Biochemist: The target is a phosphoesterase from Halobacteriales.

Target sequence: MIAVFADTHETDSPQLSESADQTLEDAEYVVHAGDFTTPAVHDAFDRRAEELLAVQGNSDTPALCDRLPRVRTVDWEGWTLLVTHGHEHDSTTLPLLGREREADLAIVGHTHRPGIEEIGGLPVVNPGSHADPRGGPPTYAQLQGRDGRIAVDVRNVEGESVSRRCVDME

Starting minibinder sequence: SRARELRAKLYRLLVRLFKIIRDKSPKDKAAKKEGIDIQNDLIETFAEFDKLAPGNAGEPRYYINMAFTQFKEKFILN

The two are predicted to dock like this:
Amino acid sequence: MIAVFADTHETDSPQLSESADQTLEDAEYVVHAGDFTTPAVHDAFDRRAEELLAVQGNSDTPALCDRLPRVRTVDWEGWTLLVTHGHEHDSTTLPLLGREREADLAIVGHTHRPGIEEIGGLPVVNPGSHADPRGGPPTYAQLQGRDGRIAVDVRNVEGESVSRRCVDME
Amino acid sequence: SRARELRAKLYRLLVRLFKIIRDKSPKDKAAKKEGIDIQNDLIETFAEFDKLAPGNAGEPRYYINMAFTQFKEKFILN
Repeated sequence: MIAVFADTHETDSPQLSESADQTLEDAEYVVHAGDFTTPAVHDAFDRRAEELLAVQGNSDTPALCDRLPRVRTVDWEGWTLLVTHGHEHDSTTLPLLGREREADLAIVGHTHRPGIEEIGGLPVVNPGSHADPRGGPPTYAQLQGRDGRIAVDVRNVEGESVSRRCVDME
Repeated sequence: SRARELRAKLYRLLVRLFKIIRDKSPKDKAAKKEGIDIQNDLIETFAEFDKLAPGNAGEPRYYINMAFTQFKEKFILN
């Protein structure tokens, strides 16, 4: 299982709910799609996660940006996951980046709008923001492999599913 | 494989070209030159890719045509 966060926008430490904190501790990978925004918050995620896989966002401090890539791929259960914050891409360039990297799914942040949508033939997951939601509940996401599919589940801070979809990678 | 590498290069060049079209002013001479250089690299790279994997060239060709049209409209025809 992969735990997915973005746009945490904290300065001292992650301010995770009990359900989000448990998901982080249970995950084999923790993906953070950027905007932590400080090294202290990043390092707190890194200490708790079994493996933190992170990219920089547009609001991350310069010191953190020096340590993190803008784009990365994650190989997981035979799938290729593209991770980028999304501030440098749009509905045209994001799926083309996916084609370049042979991605099956993209994980983005930036908009603070949680959900799962298809953009130019690429399934795109945004976990939303746990600390700084914009017009919706604070959220995070998790990915699970299931029968040749990725089960994507966006959850609120009580651990209740607010959006759920299986993505078929054929 | 060589075809896989060329395909990745085509999409990487397309991302760069679309970003120039989106972000740069038509009065930016350096950006216009970079866009022309990318288009030339795309032409050469596509010609080789099309020879090696002709059945897979349709999607890259579609995006190349779109990017070249948009670049011409913004930076050439002003």

All structures and binding effects here are computed predictions, not measurements.

What happens when the first step introduces A8P and L14A into the binder?

Structural biologist: Computed binding goes down sharply. In the starting design, Ala8 and Leu14 on binder helix 1 only graze the target's Glu100 and Leu96, respectively. The variant has no reliable placement on the target. Proline may disrupt the helix, and alanine may leave a packing gap, but this step cannot separate the two. The parent sequence stays as it is.

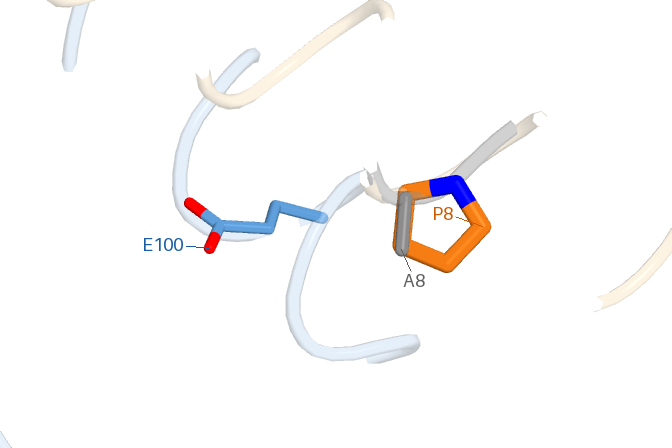
A8P near target Glu100, with the old side chain in gray, the new one in orange and the target residue in blue. Dashes in these pictures mark polar contacts in a single prediction; the discussion ignores those that don't recur across predictions.

Biochemist: What about R12Y together with L14A?

Structural biologist: Predicted binding is greatly reduced, so neither is kept. Arg12, on binder helix 1, rests against the target's Glu100 and forms a salt bridge that tyrosine cannot make. Again the complex is too uncertain to read new contacts from it. L14A is common to both steps, which makes it a suspect.

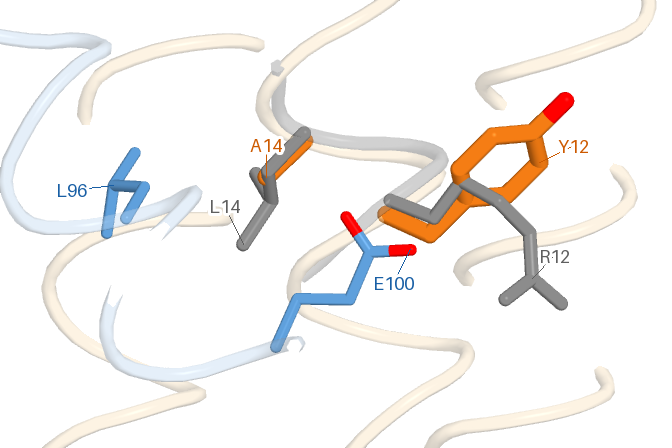
R12Y and L14A with target Leu96 and Glu100.

Biochemist: What does A8K do?

Structural biologist: Computed binding goes up. Where alanine hardly reaches the target's Glu100, lysine lies against both Glu100 and Glu102. A long, positive side chain plausibly suits this acidic patch, even though the binder's Arg7 loses its hydrogen bond to the backbone of target Arg99. A8K enters the parent sequence.

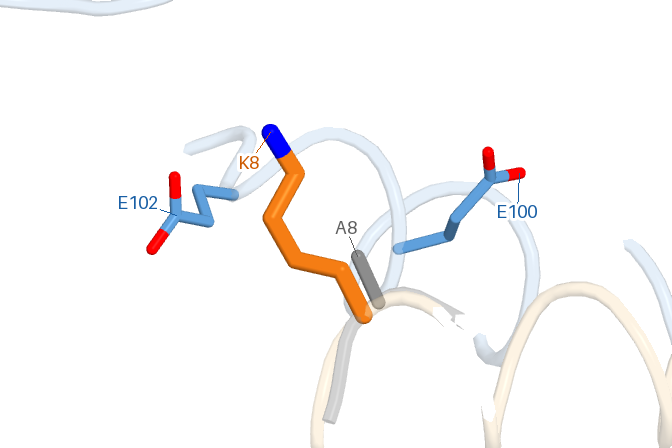
A8K beside target Glu100 and Glu102.

Biochemist: And N40K, on binder helix 2?

Structural biologist: Predicted binding is essentially unchanged. Neither asparagine nor lysine makes a lasting contact with the target, so the added charge appears to have no partner there. Asn40 stays.

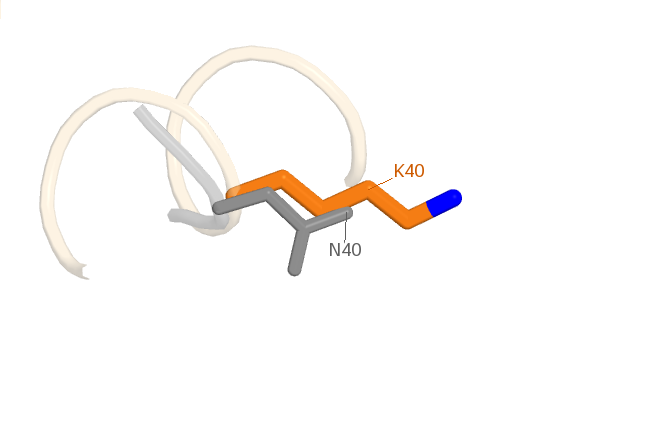
N40K, with no target residue near enough to be drawn.

Biochemist: How does R4Q fare?

Structural biologist: It reduces predicted binding. Arg4 on binder helix 1 forms a salt bridge with the target's Glu102, whereas the shorter, neutral glutamine holds no consistent contact. The binder's Glu59 gains packing against target Arg99, apparently too little to compensate. The parent sequence keeps Arg4.

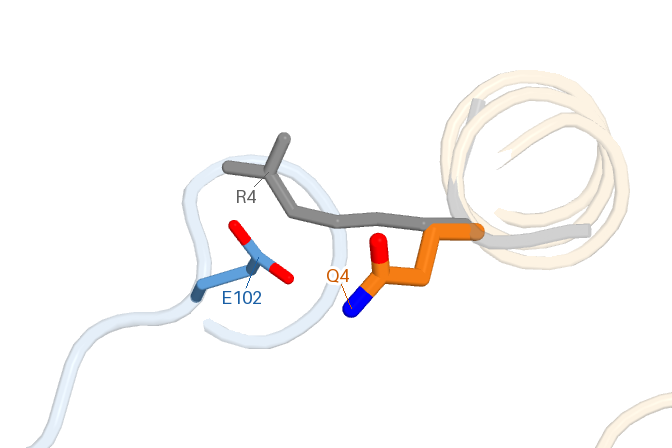
R4Q near target Glu102.

Biochemist: What follows from E59D, on binder helix 3?

Structural biologist: Predicted binding is improved. Glutamate already forms a salt bridge with the target's Arg99. Aspartate preserves it and also packs against that arginine, so being one methylene shorter may allow a snugger fit with the same charge. E59D is carried forward with A8K.

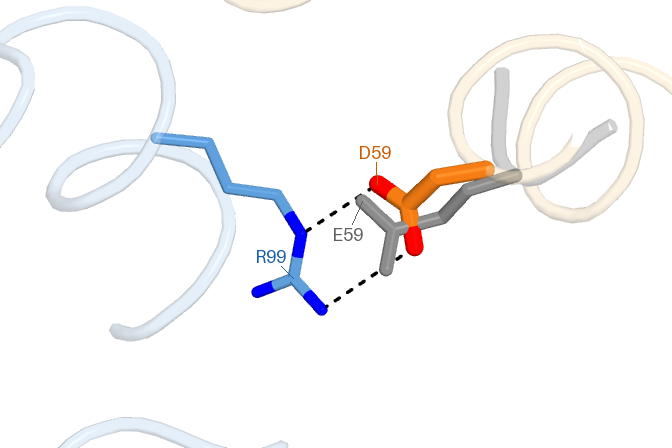
E59D beside target Arg99.

Biochemist: Suppose the binder takes both R4Y and R12Y.

Structural biologist: Computed binding goes down. Tyr4 still lies against the target's Glu102, with a hydrogen bond replacing the salt bridge. Tyr12 stays against target Glu100 but has no charge to pair with it, and the binder's Lys8 loses its packing there too. Giving up two charge pairs is the likely cost, and both mutations are dropped.

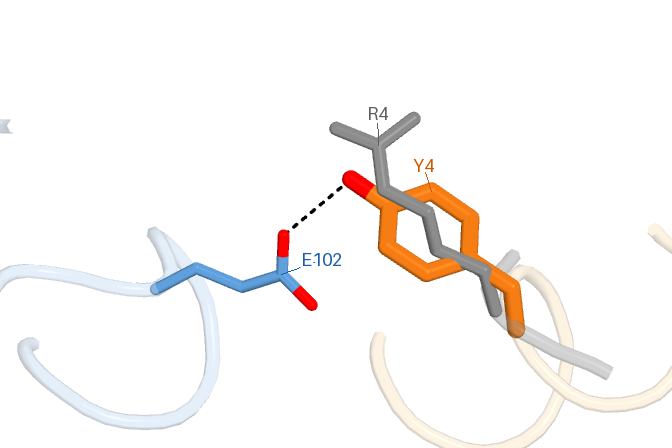
R4Y beside target Glu102.

Biochemist: What is the effect of V15T with D59E?

Structural biologist: Predicted binding is much reduced. Val15 on binder helix 1 packs against the target's Leu96, while the more polar threonine only brushes Thr93, Leu96 and Leu97. The binder's Arg12 loses its salt bridge to target Glu100, although its Lys19 gains a hydrogen bond to target His89. Glu59 retains both packing and the salt bridge with target Arg99. Poorer hydrophobic contact may matter, but D59E also undoes an earlier gain. Neither is kept.

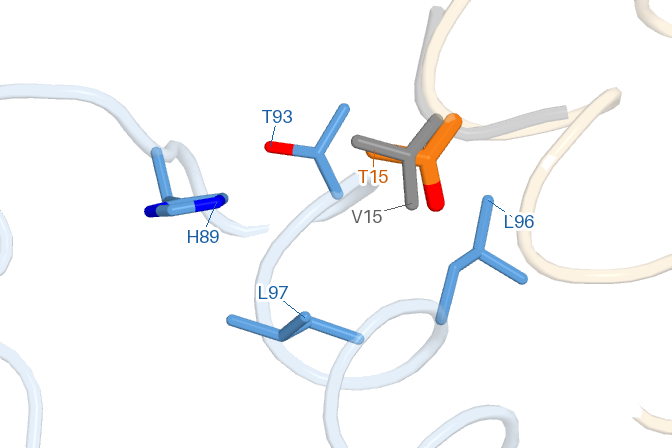
V15T among target His89, Thr93, Leu96 and Leu97.

Biochemist: And Y62F?

Structural biologist: Computed binding stays about level. This position on binder helix 3 has no persistent target contact with either ring, so removing the hydroxyl seems to matter little at the interface. Tyr62 remains.

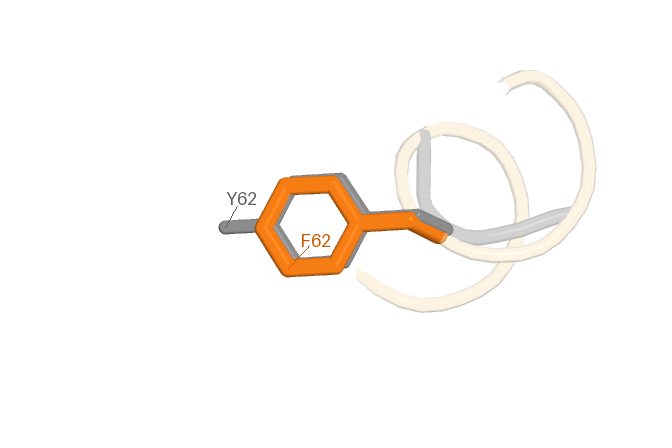
Y62F, with no target residue close enough to show.

Biochemist: How does the pair V15L and R22D compare with the parent sequence?

Structural biologist: Computed binding goes down. Leu15 extends valine's contact with target Leu96 to Thr93 and Leu97, and the binder's Leu14 and Phe18 gain packing against target Leu96 and Thr93, respectively. However, Arg22, further along binder helix 1, gives up its salt bridge with target Asp90, and aspartate puts a negative charge beside that acid. The binder's Lys8 also loses its packing with target Glu100. Repulsion may outweigh the extra contact, and the pair is discarded.

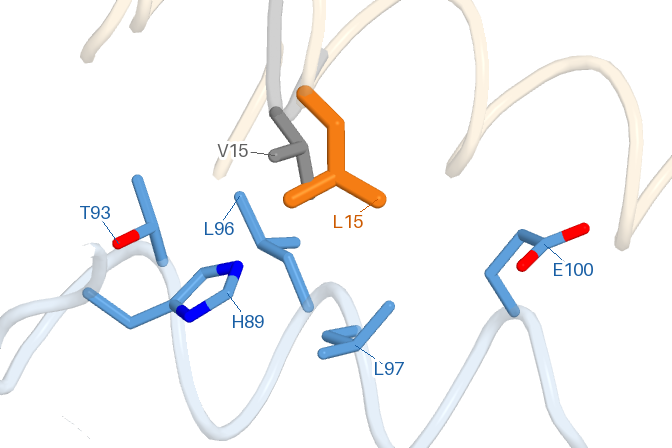
V15L with target His89, Thr93, Leu96, Leu97 and Glu100.

Biochemist: What about R4Y combined with Y11H?

Structural biologist: Predicted binding falls steeply. In the parent sequence, Tyr11 on binder helix 1 spans the target's Leu96, Arg99 and Glu100, while Arg4 pairs with target Glu102. The variant cannot be positioned with confidence, so its contacts are unknown. The smaller, more polar histidine may cover that surface poorly, but its effect is entangled with that of R4Y. Neither goes forward.

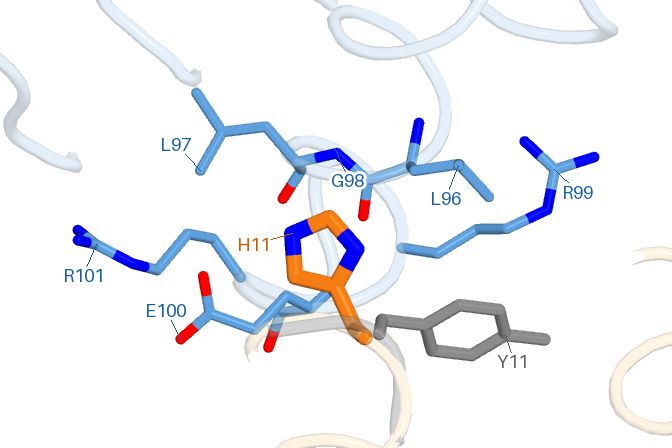
Y11H, laid onto the earlier design's pose, with target residues Leu96 through Arg101.

Biochemist: What happens with L14N?

Structural biologist: Computed binding goes down a long way, and Leu14 stays. The contacts do not explain it, since both side chains only skim the target's Leu96. Given the two steps containing L14A, one inference is that a large hydrophobic residue here supports the binder's own fold.

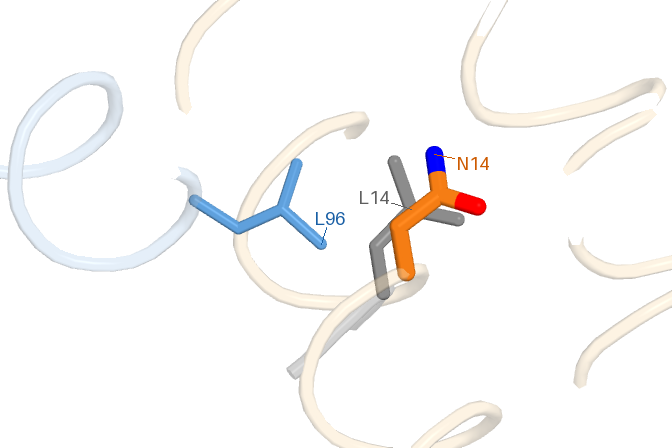
L14N near target Leu96.

Biochemist: And R4Y by itself?

Structural biologist: Predicted binding is strongly reduced, so Arg4 is retained. Tyrosine keeps the packing against target Glu102 but trades the salt bridge for a hydrogen bond. Together with R4Q, this suggests that the positive charge matters. The contacts leave unexplained why the loss is larger here than when R12Y accompanies it.

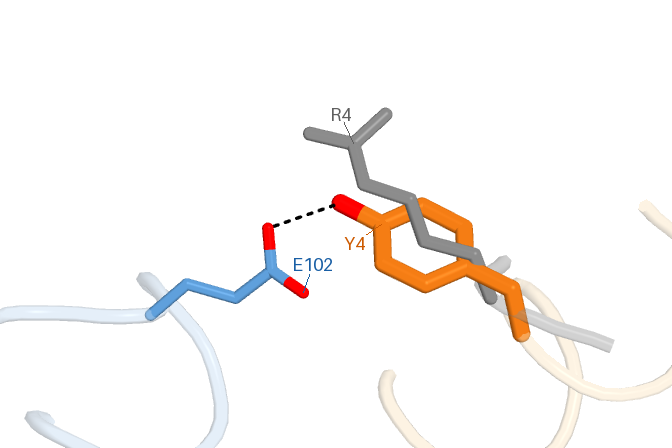
R4Y as a single mutation, with target Glu102.

Biochemist: What comes of R12Y with R22N?

Structural biologist: Computed binding is roughly unchanged. Tyr12 keeps contact with target Glu100 without the salt bridge, and Asn22 replaces the bridge to target Asp90 with a hydrogen bond. The binder's Lys8 no longer packs against target Glu100. Neutral contacts may be adequate at these two positions, though it is unclear why the lost charges cost so little. The parent sequence keeps both arginines.

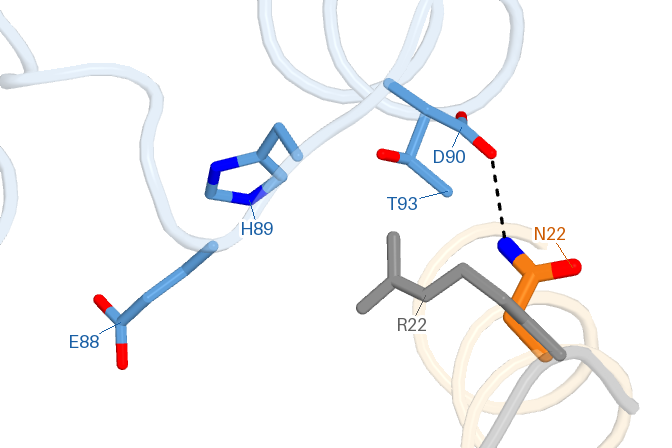
R22N with target Glu88, His89, Asp90 and Thr93.

Biochemist: How about K19L with D59E?

Structural biologist: Predicted binding holds about steady. Lys19 on binder helix 1 donates a hydrogen bond to the backbone of Glu88 in a target loop, whereas leucine leans on the target's Thr93. Glu59 keeps the salt bridge to target Arg99 but loses the packing. Meanwhile, the binder's Lys8 gains contact with target Glu102, and its Val15 with target Leu97. Gains and losses may cancel, and neither mutation is adopted.

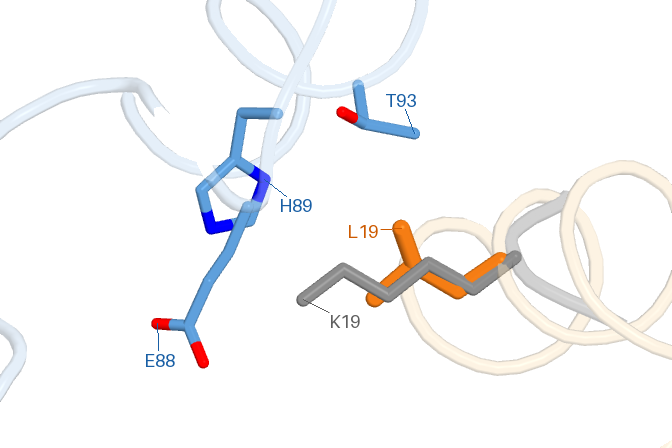
K19L near target Glu88, His89 and Thr93.

Biochemist: What do V15N and R22K do together?

Structural biologist: They greatly reduce predicted binding. Asn15 gives up valine's contact with target Leu96, instead sitting against Thr93 and hydrogen bonding to its backbone. Lys22 preserves the salt bridge with target Asp90, while the binder's Lys8 loses its packing against target Glu100. As with threonine, a polar side chain beside the target's leucines is the likelier problem, although it is not isolated. Both mutations are left behind.

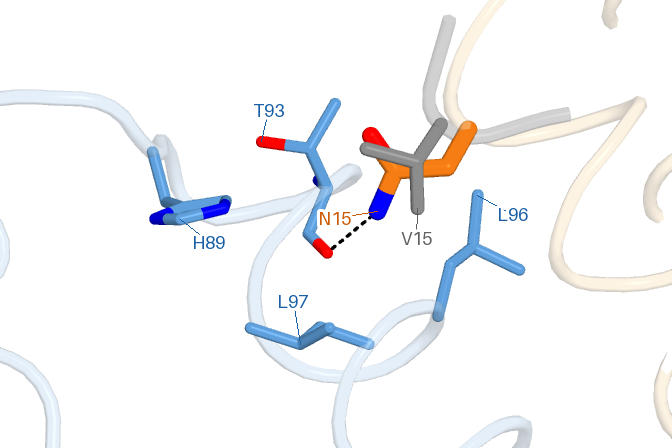
V15N among target His89, Thr93, Leu96 and Leu97.

Biochemist: And V15I with Q70E?

Structural biologist: Computed binding goes up. Isoleucine keeps valine's branched, nonpolar shape and adds a carbon, reaching the target's Leu97 as well as Leu96. Position 70, on binder helix 3, has no stable target contact as either glutamine or glutamate. Broader hydrophobic packing is a plausible reason, but an indirect contribution from Q70E cannot be excluded. Both join the parent sequence.

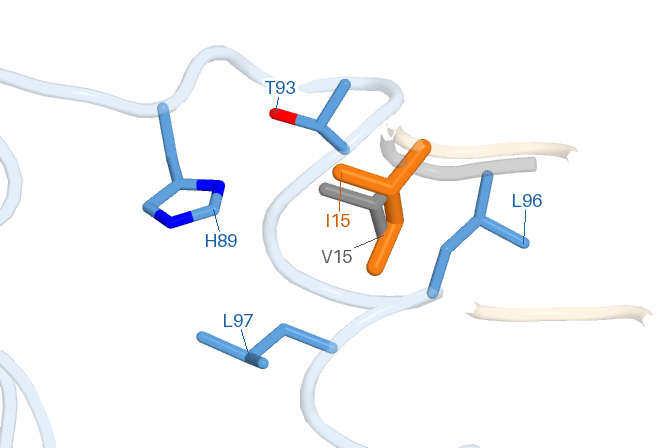
V15I among target His89, Thr93, Leu96 and Leu97.

Biochemist: What is the result of K8E with Y11F?

Structural biologist: Predicted binding is reduced by a wide margin. Lys8 lies against the target's Glu100, whereas Glu8 brings a negative charge close to target Glu102. Phe11 retains tyrosine's contacts with target Leu96, Arg99 and Glu100. Repulsion would fit the earlier gain from A8K, but the missing hydroxyl could also contribute. Neither mutation is kept.

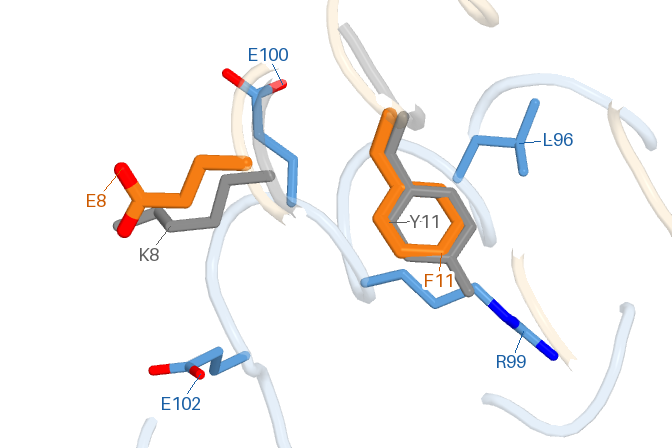
Y11F and K8E with target Leu96, Arg99, Glu100 and Glu102.

Biochemist: Which design is best overall?

Structural biologist: The one carrying A8K, V15I, E59D and Q70E. Its predicted binding is greatly improved over the start, and its interface is modelled with confidence.

Final sequence: SRARELRKKLYRLLIRLFKIIRDKSPKDKAAKKEGIDIQNDLIETFAEFDKLAPGNAGDPRYYINMAFTEFKEKFILN

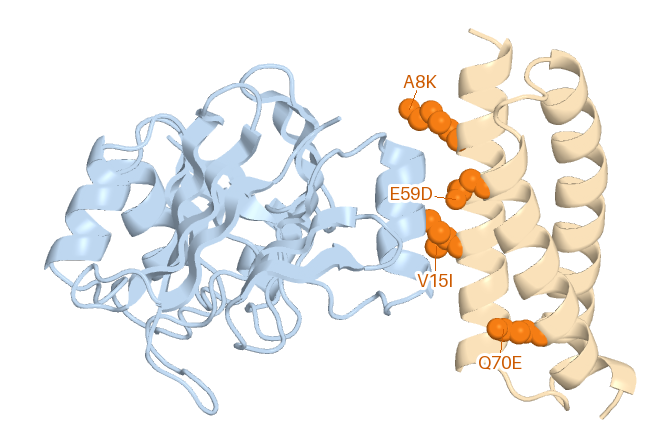
The whole final complex, with the target in pale blue, the binder in pale orange and the side chains that differ from the start as orange spheres.

Biochemist: So what does this target want from a binder?

Structural biologist: The predictions favor a hydrophobic center flanked by complementary charges. The binder's Tyr11, Ile15, Phe18 and Tyr63 gather around target Leu96, with Ile15 also reaching target Leu97 and Phe18 covering target Thr92 and Thr93. That points to a branched nonpolar residue at position 15 among aromatic neighbors, though positions 18 and 63 are never varied.

Along helix 1, the favored design sets Arg4 against target Glu102, Lys8 and Arg12 against target Glu100, and Arg22 against target Asp90, while Lys19 hydrogen bonds to the backbone of target Glu88. On helix 3, the short acidic Asp59 meets target Arg99. Positions 12, 19 and 22 appear more tolerant, accepting neutral residues in some combinations.

The predictions argue against removing the charge at binder position 4 or replacing Leu14 with a small or polar residue. On the less certain evidence of paired mutations, they also disfavor polar residues at 15, proline at 8, histidine at 11, and acids at 8 or 22, where they would face the target's own negative charges.